The target is a PRC-barrel domain protein from Phyllobacteriaceae.

Target sequence: MLKLKHSAFLAAALASSTAFAQGAWTKLEDNVQVPAIGATVDQVEDLDVHNASGTKIGEVDDVLGTDASTPSALVVEFEQGGAYPKEEIVVPLDQFTWENNRLTLNVDAEGVSAMEIWND

Starting binder sequence: MTFVEKQREKVEKYLDNFNFSSDPEVFEAELKALKKKFKKLDEKKLGKLLDKLAKKFGLTPEQKKALKSALNKELSKMRRDLFYKYKIRFYQ

Computed backbone of the complex, before any changes:
Amino acid sequence: MLKLKHSAFLAAALASSTAFAQGAWTKLEDNVQVPAIGATVDQVEDLDVHNASGTKIGEVDDVLGTDASTPSALVVEFEQGGAYPKEEIVVPLDQFTWENNRLTLNVDAEGVSAMEIWND
Amino acid sequence: MTFVEKQREKVEKYLDNFNFSSDPEVFEAELKALKKKFKKLDEKKLGKLLDKLAKKFGLTPEQKKALKSALNKELSKMRRDLFYKYKIRFYQ
Repeated sequence: MLKLKHSAFLAAALASSTAFAQGAWTKLEDNVQVPAIGATVDQVEDLDVHNASGTKIGEVDDVLGTDASTPSALVVEFEQGGAYPKEEIVVPLDQFTWENNRLTLNVDAEGVSAMEIWND
Repeated sequence: MTFVEKQREKVEKYLDNFNFSSDPEVFEAELKALKKKFKKLDEKKLGKLLDKLAKKFGLTPEQKKALKSALNKELSKMRRDLFYKYKIRFYQ
């Protein structure tokens, strides 16, 4: 039984349906390899995300997997003030191209807007 | 004062005293590194808070996970808004 002022936040948190959607994802440990990029999770979390024109549109925030060792998606935080969502978005790895040390998102802003919001 | 408000004050105090470079490329790199630093610190502190609350109040794993998600959402929003303030200040 919670008696703190923060108890109201606890009750509101239980109504979060996004927690169910994120229950399929595992945040990967920093030392796990991401073969598609040839780098560790920690190194991938330092990457910028670019559009097809080469303009920076965001940054990688986390690497997610379907288990503890299988990288499957990136959590992306997009530049504010643009066409992309303000929320952190779960973007499947197959939506990126890795070439010439550049991570390019192959989906436009409308495509991203349909993707899962990351809340964890 | 809430947990998130406490974290905001700590981060803001650190940023106010940080000697940012005047070079835009270096500034952006510094800002990015600090965002990553505080994201990891906030997550660590939240984990410790959640462990204490779960033990003290007997939270189920589901309740603990839901509280974690809600507080991480608040922390992420706080950091995004706060770091944007310093980015705007730099380019004024």

All structures and binding outcomes here are computed predictions, with no experiment behind them.

Problem: How does a binder carrying p.Lys40Arg and p.Arg80Met bind the target compared with the starting sequence?

Solution: It is predicted to bind more weakly. The edits keep a positive charge in the binder's second helix and remove one from its third. Neither design docks convincingly, so no contact explains the decline. The start remains the parent sequence, meaning the best design so far, on which the next step is made.

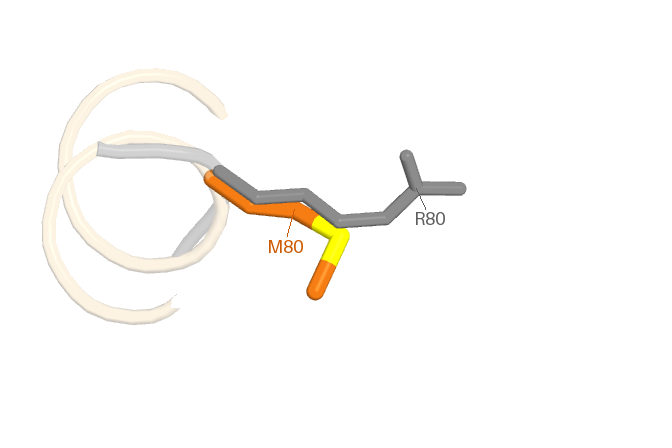
The p.Arg80Met site, with the old binder laid onto the new pose, the old side chain gray and the new one orange; target residues, blue in these close-ups, are too distant to appear here. Throughout, dashed lines are the polar contacts of just the one model drawn; the discussion ignores those that don't recur across predictions.

Problem: Should we expect p.Leu59Lys and p.Leu67Pro to leave binding intact, or change it?

Solution: The prediction is a change for the worse. A binder loop gains a charge, and the third helix gains a proline. Proline tends to disrupt helices, a possible cause, but neither design has a reliable placement on the target. Both edits are dropped.

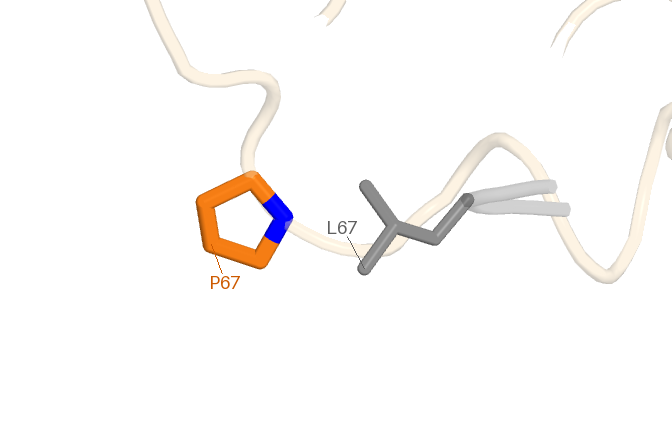
The p.Leu67Pro site, with the old binder laid onto the new pose and no target residue near enough to draw.

Problem: Do p.Lys40Tyr and p.Ser76Leu reduce the binder's affinity for the target?

Solution: Yes, predicted affinity falls. An aromatic ring replaces a charge in the second helix, and a hydrophobic side chain replaces a small polar one in the third. With the docking still uncertain, contacts offer no explanation, and the parent sequence stays.

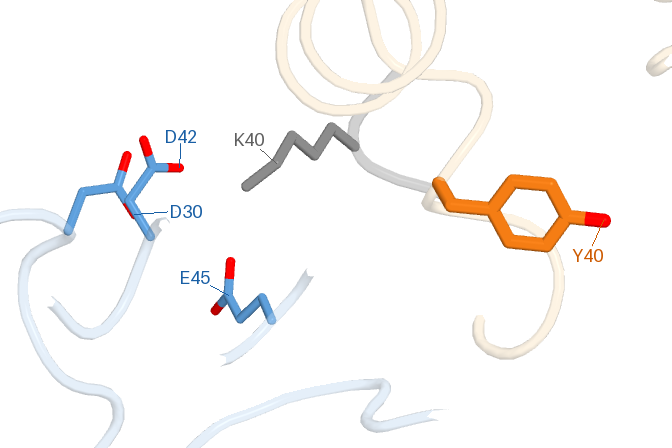
The p.Lys40Tyr site with target Asp30, Asp42 and Glu45.

Problem: If a variant with p.Ala66Phe and p.Lys87His were built, would it beat the parent sequence at binding?

Solution: Probably not; it is predicted to fall short. The third helix gains bulk at one position and loses a dependable positive charge at another. No trustworthy interface emerges to show which matters, and neither edit is kept.

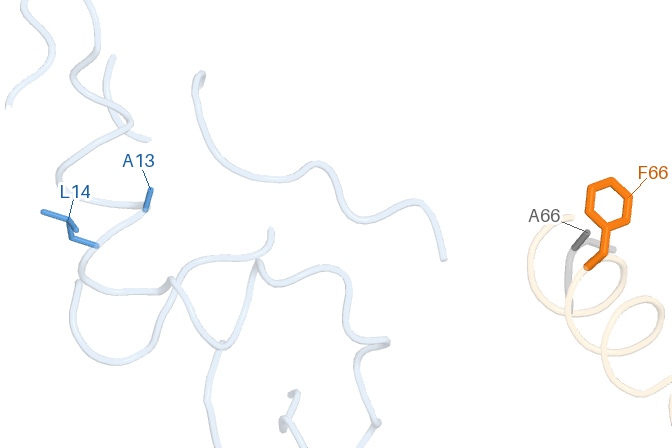
The p.Ala66Phe site with target Ala13 and Leu14.

Problem: How does binding with p.Lys36Met and p.Ser69Thr compare with that of the parent sequence?

Solution: Modelled binding is weaker. Methionine offers much of lysine's length without its charge, while threonine adds a methyl group to serine. The binder's placement remains unresolved, leaving the cause open, and the edits are discarded.

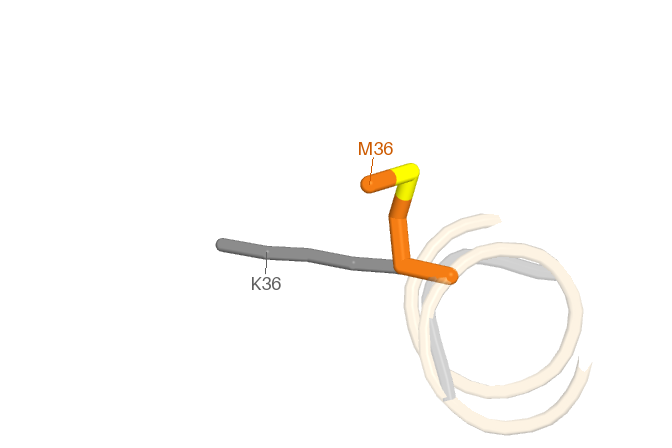
The p.Lys36Met site, with the old binder laid onto the new pose and no target residue within drawing range.

Problem: Would p.Lys32Arg and p.Tyr84Val preserve binding, or alter it?

Solution: They are expected to alter it for the worse. Binder position 32 stays positive, while position 84 trades an aromatic ring for a small branched side chain less suited to helices. There are no dependable contacts to compare, and the parent sequence is unchanged.

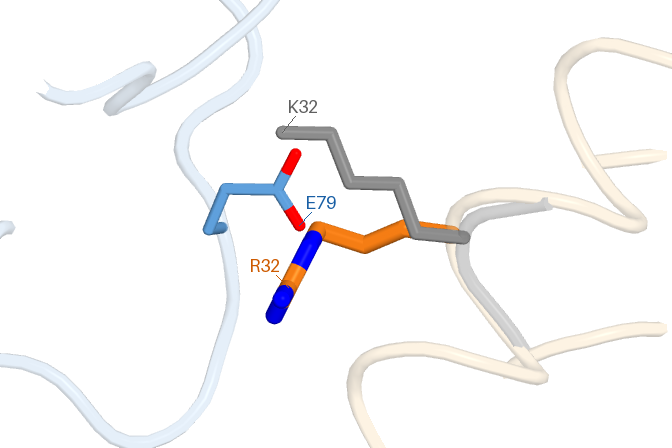
The p.Lys32Arg site with target Glu79, the old binder laid onto the new pose.

Problem: Do p.Lys39Gln and p.Glu43Trp lower affinity for the target?

Solution: Yes, they lower the computed affinity. This step removes opposite charges about a turn apart on the second helix, where they might stabilize the helix or engage the target. The docking is too doubtful to tell, and both edits are set aside.

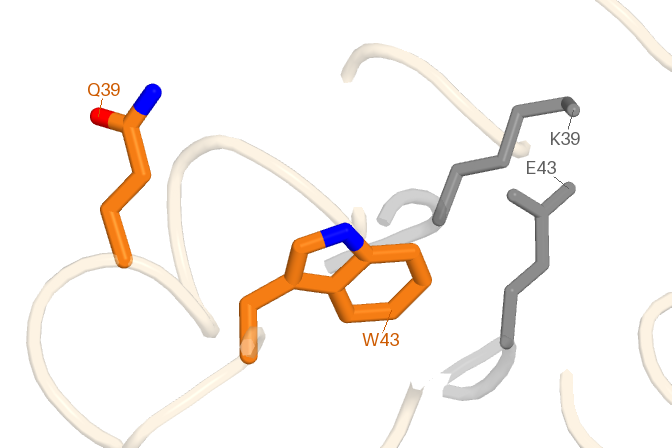
The p.Lys39Gln and p.Glu43Trp sites, with the old binder laid onto the new pose and no target residue close enough to show.

Problem: Assuming a variant with p.Lys65Gln and p.Ala66Leu were made, would it outperform the parent sequence?

Solution: Probably not; they are predicted to be about even. This variant can be placed on the target, but binder Gln65 only grazes target Asp120, and binder Leu66 finds no lasting partner. Neither edit is carried forward.

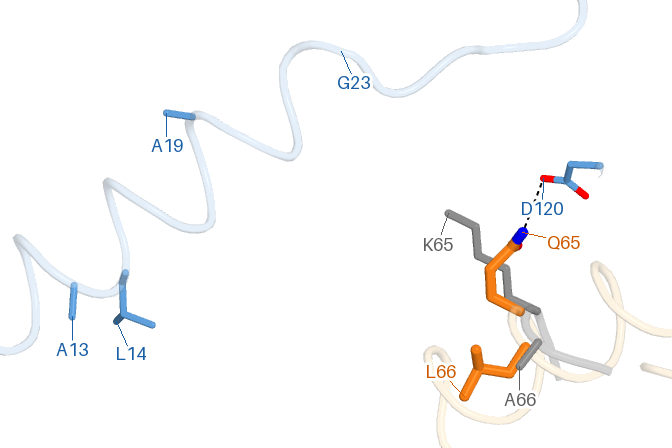
The p.Ala66Leu and p.Lys65Gln sites with target Ala13, Leu14, Ala19, Gly23 and Asp120.

Problem: How does a variant with p.Lys44Ile, p.Lys73Arg and p.Ser76Phe bind relative to the parent sequence?

Solution: It is predicted to bind far more tightly. Where the parent sequence has no settled interface, binder Arg73 now forms a salt bridge with target Glu87 and a hydrogen bond to target Asn119. Binder Phe76 rests against target Glu77, Glu87 and Glu88, while binder Ile44 makes no consistent contact.

Arginine's broad charged tip can serve several partners, and a flat ring can cover the carbon stems of glutamates. These features plausibly anchor the third helix, although the step does not isolate any edit. All three enter the parent sequence.

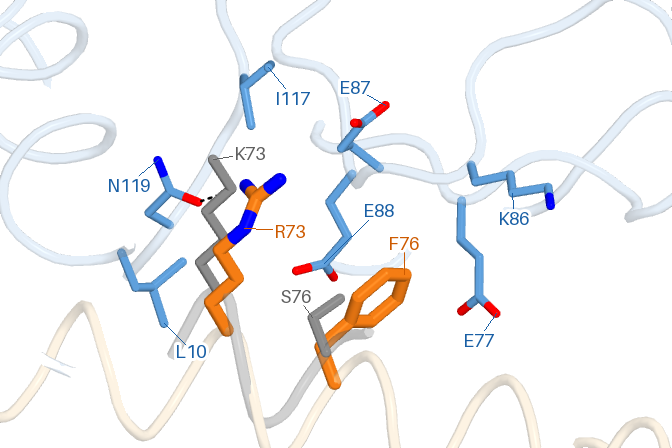
The p.Ser76Phe and p.Lys73Arg sites with target residues including Glu77, Glu87, Glu88 and Asn119.

Problem: Should we expect binding to stay the same with p.Leu67Gln and p.Ala70Gln, or to change?

Solution: It is predicted to change greatly for the worse. Beforehand, binder Leu67 only brushes target Leu4, and binder Ala70 has no stable target contact; afterward, the binder no longer docks reliably. So little lost contact hardly explains the drop. Polar glutamine may instead disturb the binder's own hydrophobic packing. The edits are dropped.

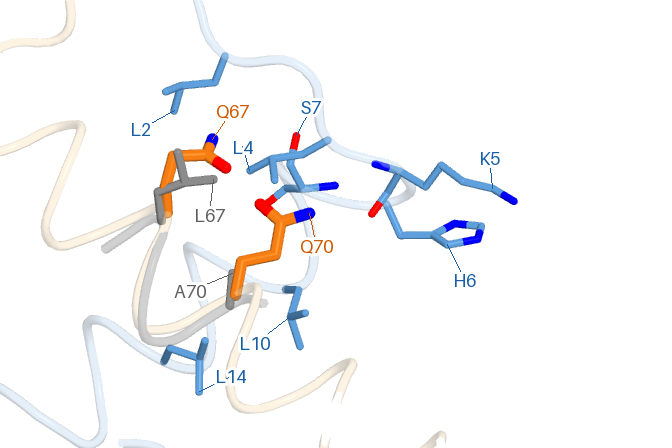
The p.Leu67Gln and p.Ala70Gln sites, with the variant laid onto the earlier pose and target residues including Leu2, Leu4, Leu10 and Leu14.

Problem: Do p.Leu41Gln and p.Lys68Arg reduce the binder's affinity?

Solution: No, they raise its predicted affinity. Binder position 41 has no persistent target contact before or after, and binder Arg68 skims target Asp120 just as the lysine does. The contacts do not account for the gain, but both edits join the parent sequence.

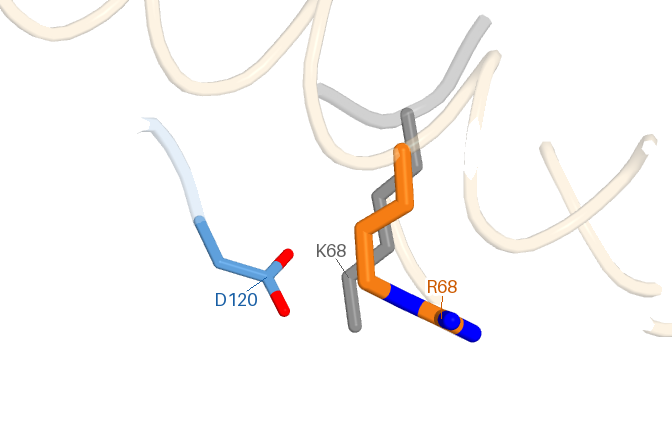
The p.Lys68Arg site with target Asp120.

Problem: If built, would a variant with p.Leu75Phe and p.Lys77Phe bind better than the parent sequence?

Solution: Most likely yes, according to the prediction. Binder Lys77 has no steady partner, whereas Phe77 lies against target Lys86 and Glu87. Binder position 75 stays out of regular contact. Nearby, binder Arg80 gives up a hydrogen bond to the backbone of target Lys86. It gains a salt bridge with target Glu77, a hydrogen bond to the backbone of target Phe78, and another from its own backbone to target Gln80.

The added packing may seat the helix more favorably, though either edit could contribute. Both are carried forward.

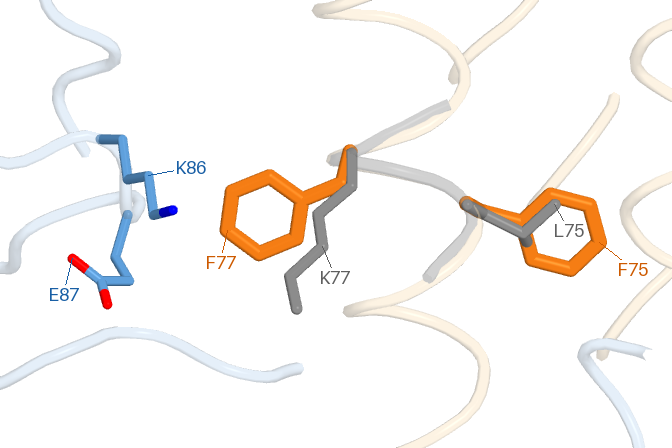
The p.Lys77Phe and p.Leu75Phe sites with target Lys86 and Glu87, the old binder laid onto the new pose.

Problem: How does binding with p.Ala70Lys and p.Tyr86Lys measure up to the parent sequence?

Solution: Modelled binding is about the same. Neither binder position holds onto the target before or after, and a new hydrogen bond from binder Ser69 to target Asp120 brings no evident benefit. Extra positive charge seems to do little without a partner, even against an acidic target. The parent sequence stays.

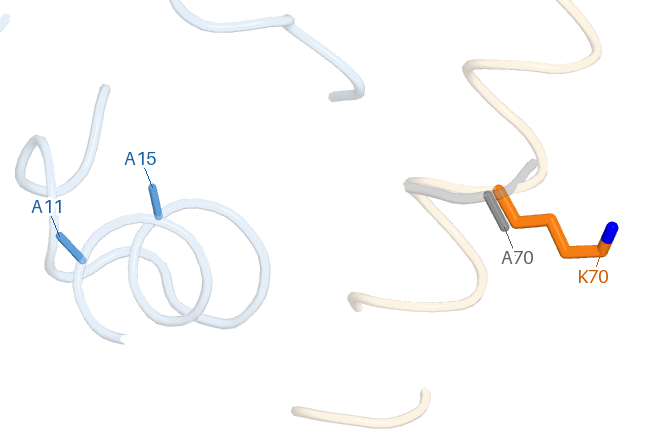
The p.Ala70Lys site with target Ala11 and Ala15.

Problem: Are p.Arg73Lys and p.Phe76Ala likely to leave binding intact, or change it?

Solution: They are predicted to make it far worse. Binder Lys73 loses arginine's salt bridge with target Glu87, and the hydrogen bond to target Asn119 fades to a faint touch. Binder Ala76 scarcely reaches target Glu88, giving up the ring's broad packing. The binder also shifts: its Phe77 leaves target Glu87, and its Arg80 loses the salt bridge with target Glu77 while regaining the hydrogen bond to the backbone of target Lys86.

This suggests that binder Arg73 and Phe76 hold their neighbors in place, although their separate shares are unknown. Both remain in the parent sequence.

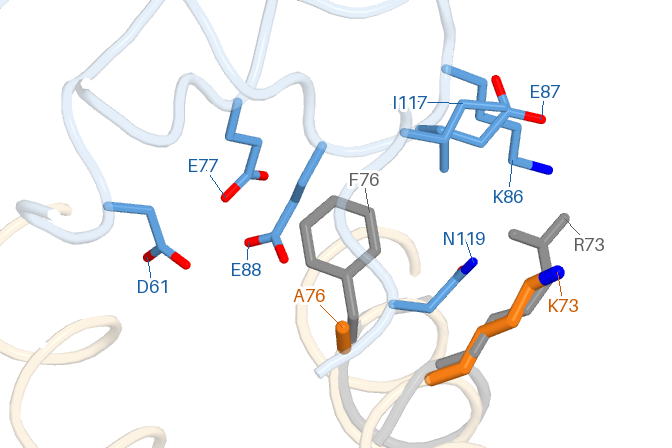
The p.Phe76Ala and p.Arg73Lys sites with target residues including Glu77, Lys86, Glu87, Glu88 and Asn119.

Problem: Do p.Leu71Arg and p.Arg73His weaken affinity for the target?

Solution: Yes, computed affinity declines. Binder His73 keeps a hydrogen bond to target Asn119 but loses the salt bridge with target Glu87, as fits a shorter, mostly neutral side chain. Since lysine also misses that bridge in the previous step, arginine's reach and shape may matter alongside charge. Binder position 71 has no sustained target contact either way, though its edit could affect the fold. Neither edit is kept.

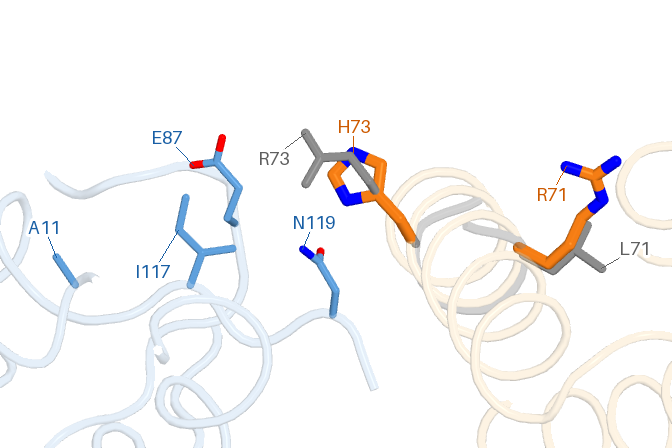
The p.Arg73His and p.Leu71Arg sites with target Ala11, Glu87, Ile117 and Asn119.

Problem: Assuming a variant with p.Ser69Thr and p.Asn72Lys were built, would it beat the parent sequence?

Solution: Probably not; its predicted binding falls short. Binder Thr69 sits against target Asn119 as serine does, and binder Lys72 keeps the packing against target Asp120 while adding a hydrogen bond to its backbone. On the second helix, however, binder Lys36 loses its hydrogen bond to the backbone of target Asp42, and binder Lys40 loses its salt bridge with target Asp30. These distant losses may outweigh the local gain. The edits are discarded.

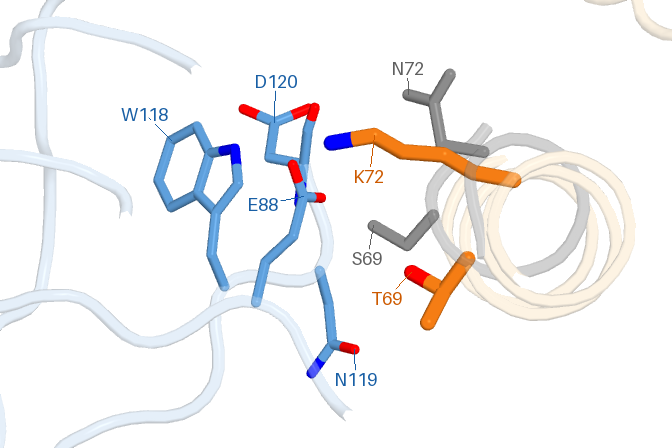
The p.Asn72Lys and p.Ser69Thr sites with target Glu88, Trp118, Asn119 and Asp120.

Problem: How does a variant with p.Lys39Gln, p.Leu67Met and p.Leu71Arg bind compared with the parent sequence?

Solution: It is predicted to bind far more weakly. Binder Lys39 lies against target Asp61 and forms a salt bridge with target Asp62, despite the like charge of target Lys27 nearby. Glutamine offers only a hydrogen bond to the backbone of target Asp61. Binder positions 67 and 71 make no steady target contact in either design, while binder Ser69 gains a hydrogen bond to target Asp120.

The lost salt bridge is a plausible cause, but replacing the leucines could also unsettle the fold. None of these edits is retained.

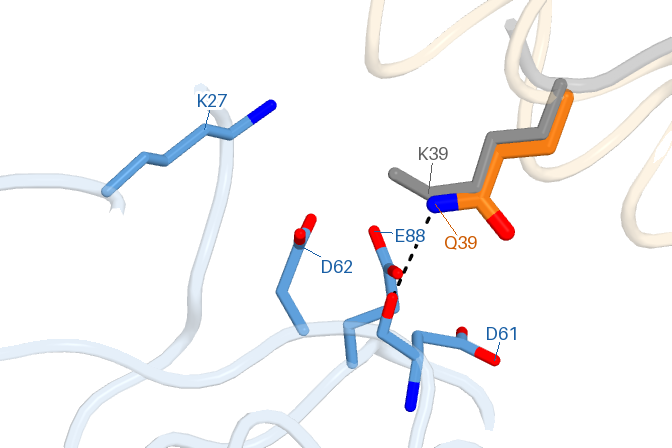
The p.Lys39Gln site with target Lys27, Asp61, Asp62 and Glu88.

The best design overall carries p.Leu41Gln, p.Lys44Ile, p.Lys68Arg, p.Lys73Arg, p.Leu75Phe, p.Ser76Phe and p.Lys77Phe. It has a confidently modelled interface and is predicted to bind far better than the start.

Final binder sequence: MTFVEKQREKVEKYLDNFNFSSDPEVFEAELKALKKKFKKQDEIKLGKLLDKLAKKFGLTPEQKKALRSALNREFFFMRRDLFYKYKIRFYQ

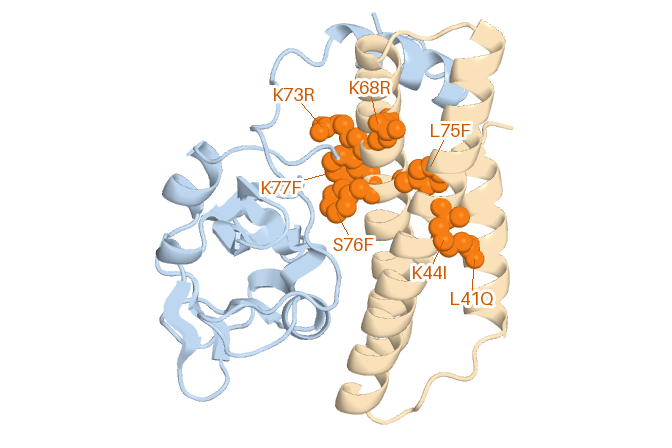
The whole final complex, with the target pale blue, the binder pale orange and side chains that differ from the start as orange spheres.

Against this target, the predictions favor two helices that bring positive charges to specific acidic partners, supported by aromatic packing. On the binder's third helix, they favor arginine at 73 for target Glu87 and Asn119, phenylalanine at 76 against target Glu77, Glu87 and Glu88, and phenylalanine at 77 against target Lys86 and Glu87. Binder Arg80 and Lys87 pair with target Glu77 and Glu79, respectively. Binder Tyr84 rests on target Gln80, and the small polar Ser69 and Asn72 of the binder meet target Asn119 and Asp120.

On the second helix, the favored design keeps a row of lysines. Binder Lys32 pairs with target Asp48, binder Lys35 with target Glu59 and Glu77, binder Lys36 with target Asp42 and Asp46, binder Lys39 with target Asp62, and binder Lys40 with target Asp30. Binder Glu43 supplies a negative charge for target Lys27.

The predictions argue against neutralizing these paired charges, replacing binder Arg73, shrinking binder Phe76, or gaining a contact on one helix at the other's expense. They also suggest keeping binder Leu67 and Leu71, since every variant replacing either fares worse although they hardly meet the target. Because every step combines edits, each of these single-position preferences remains an inference.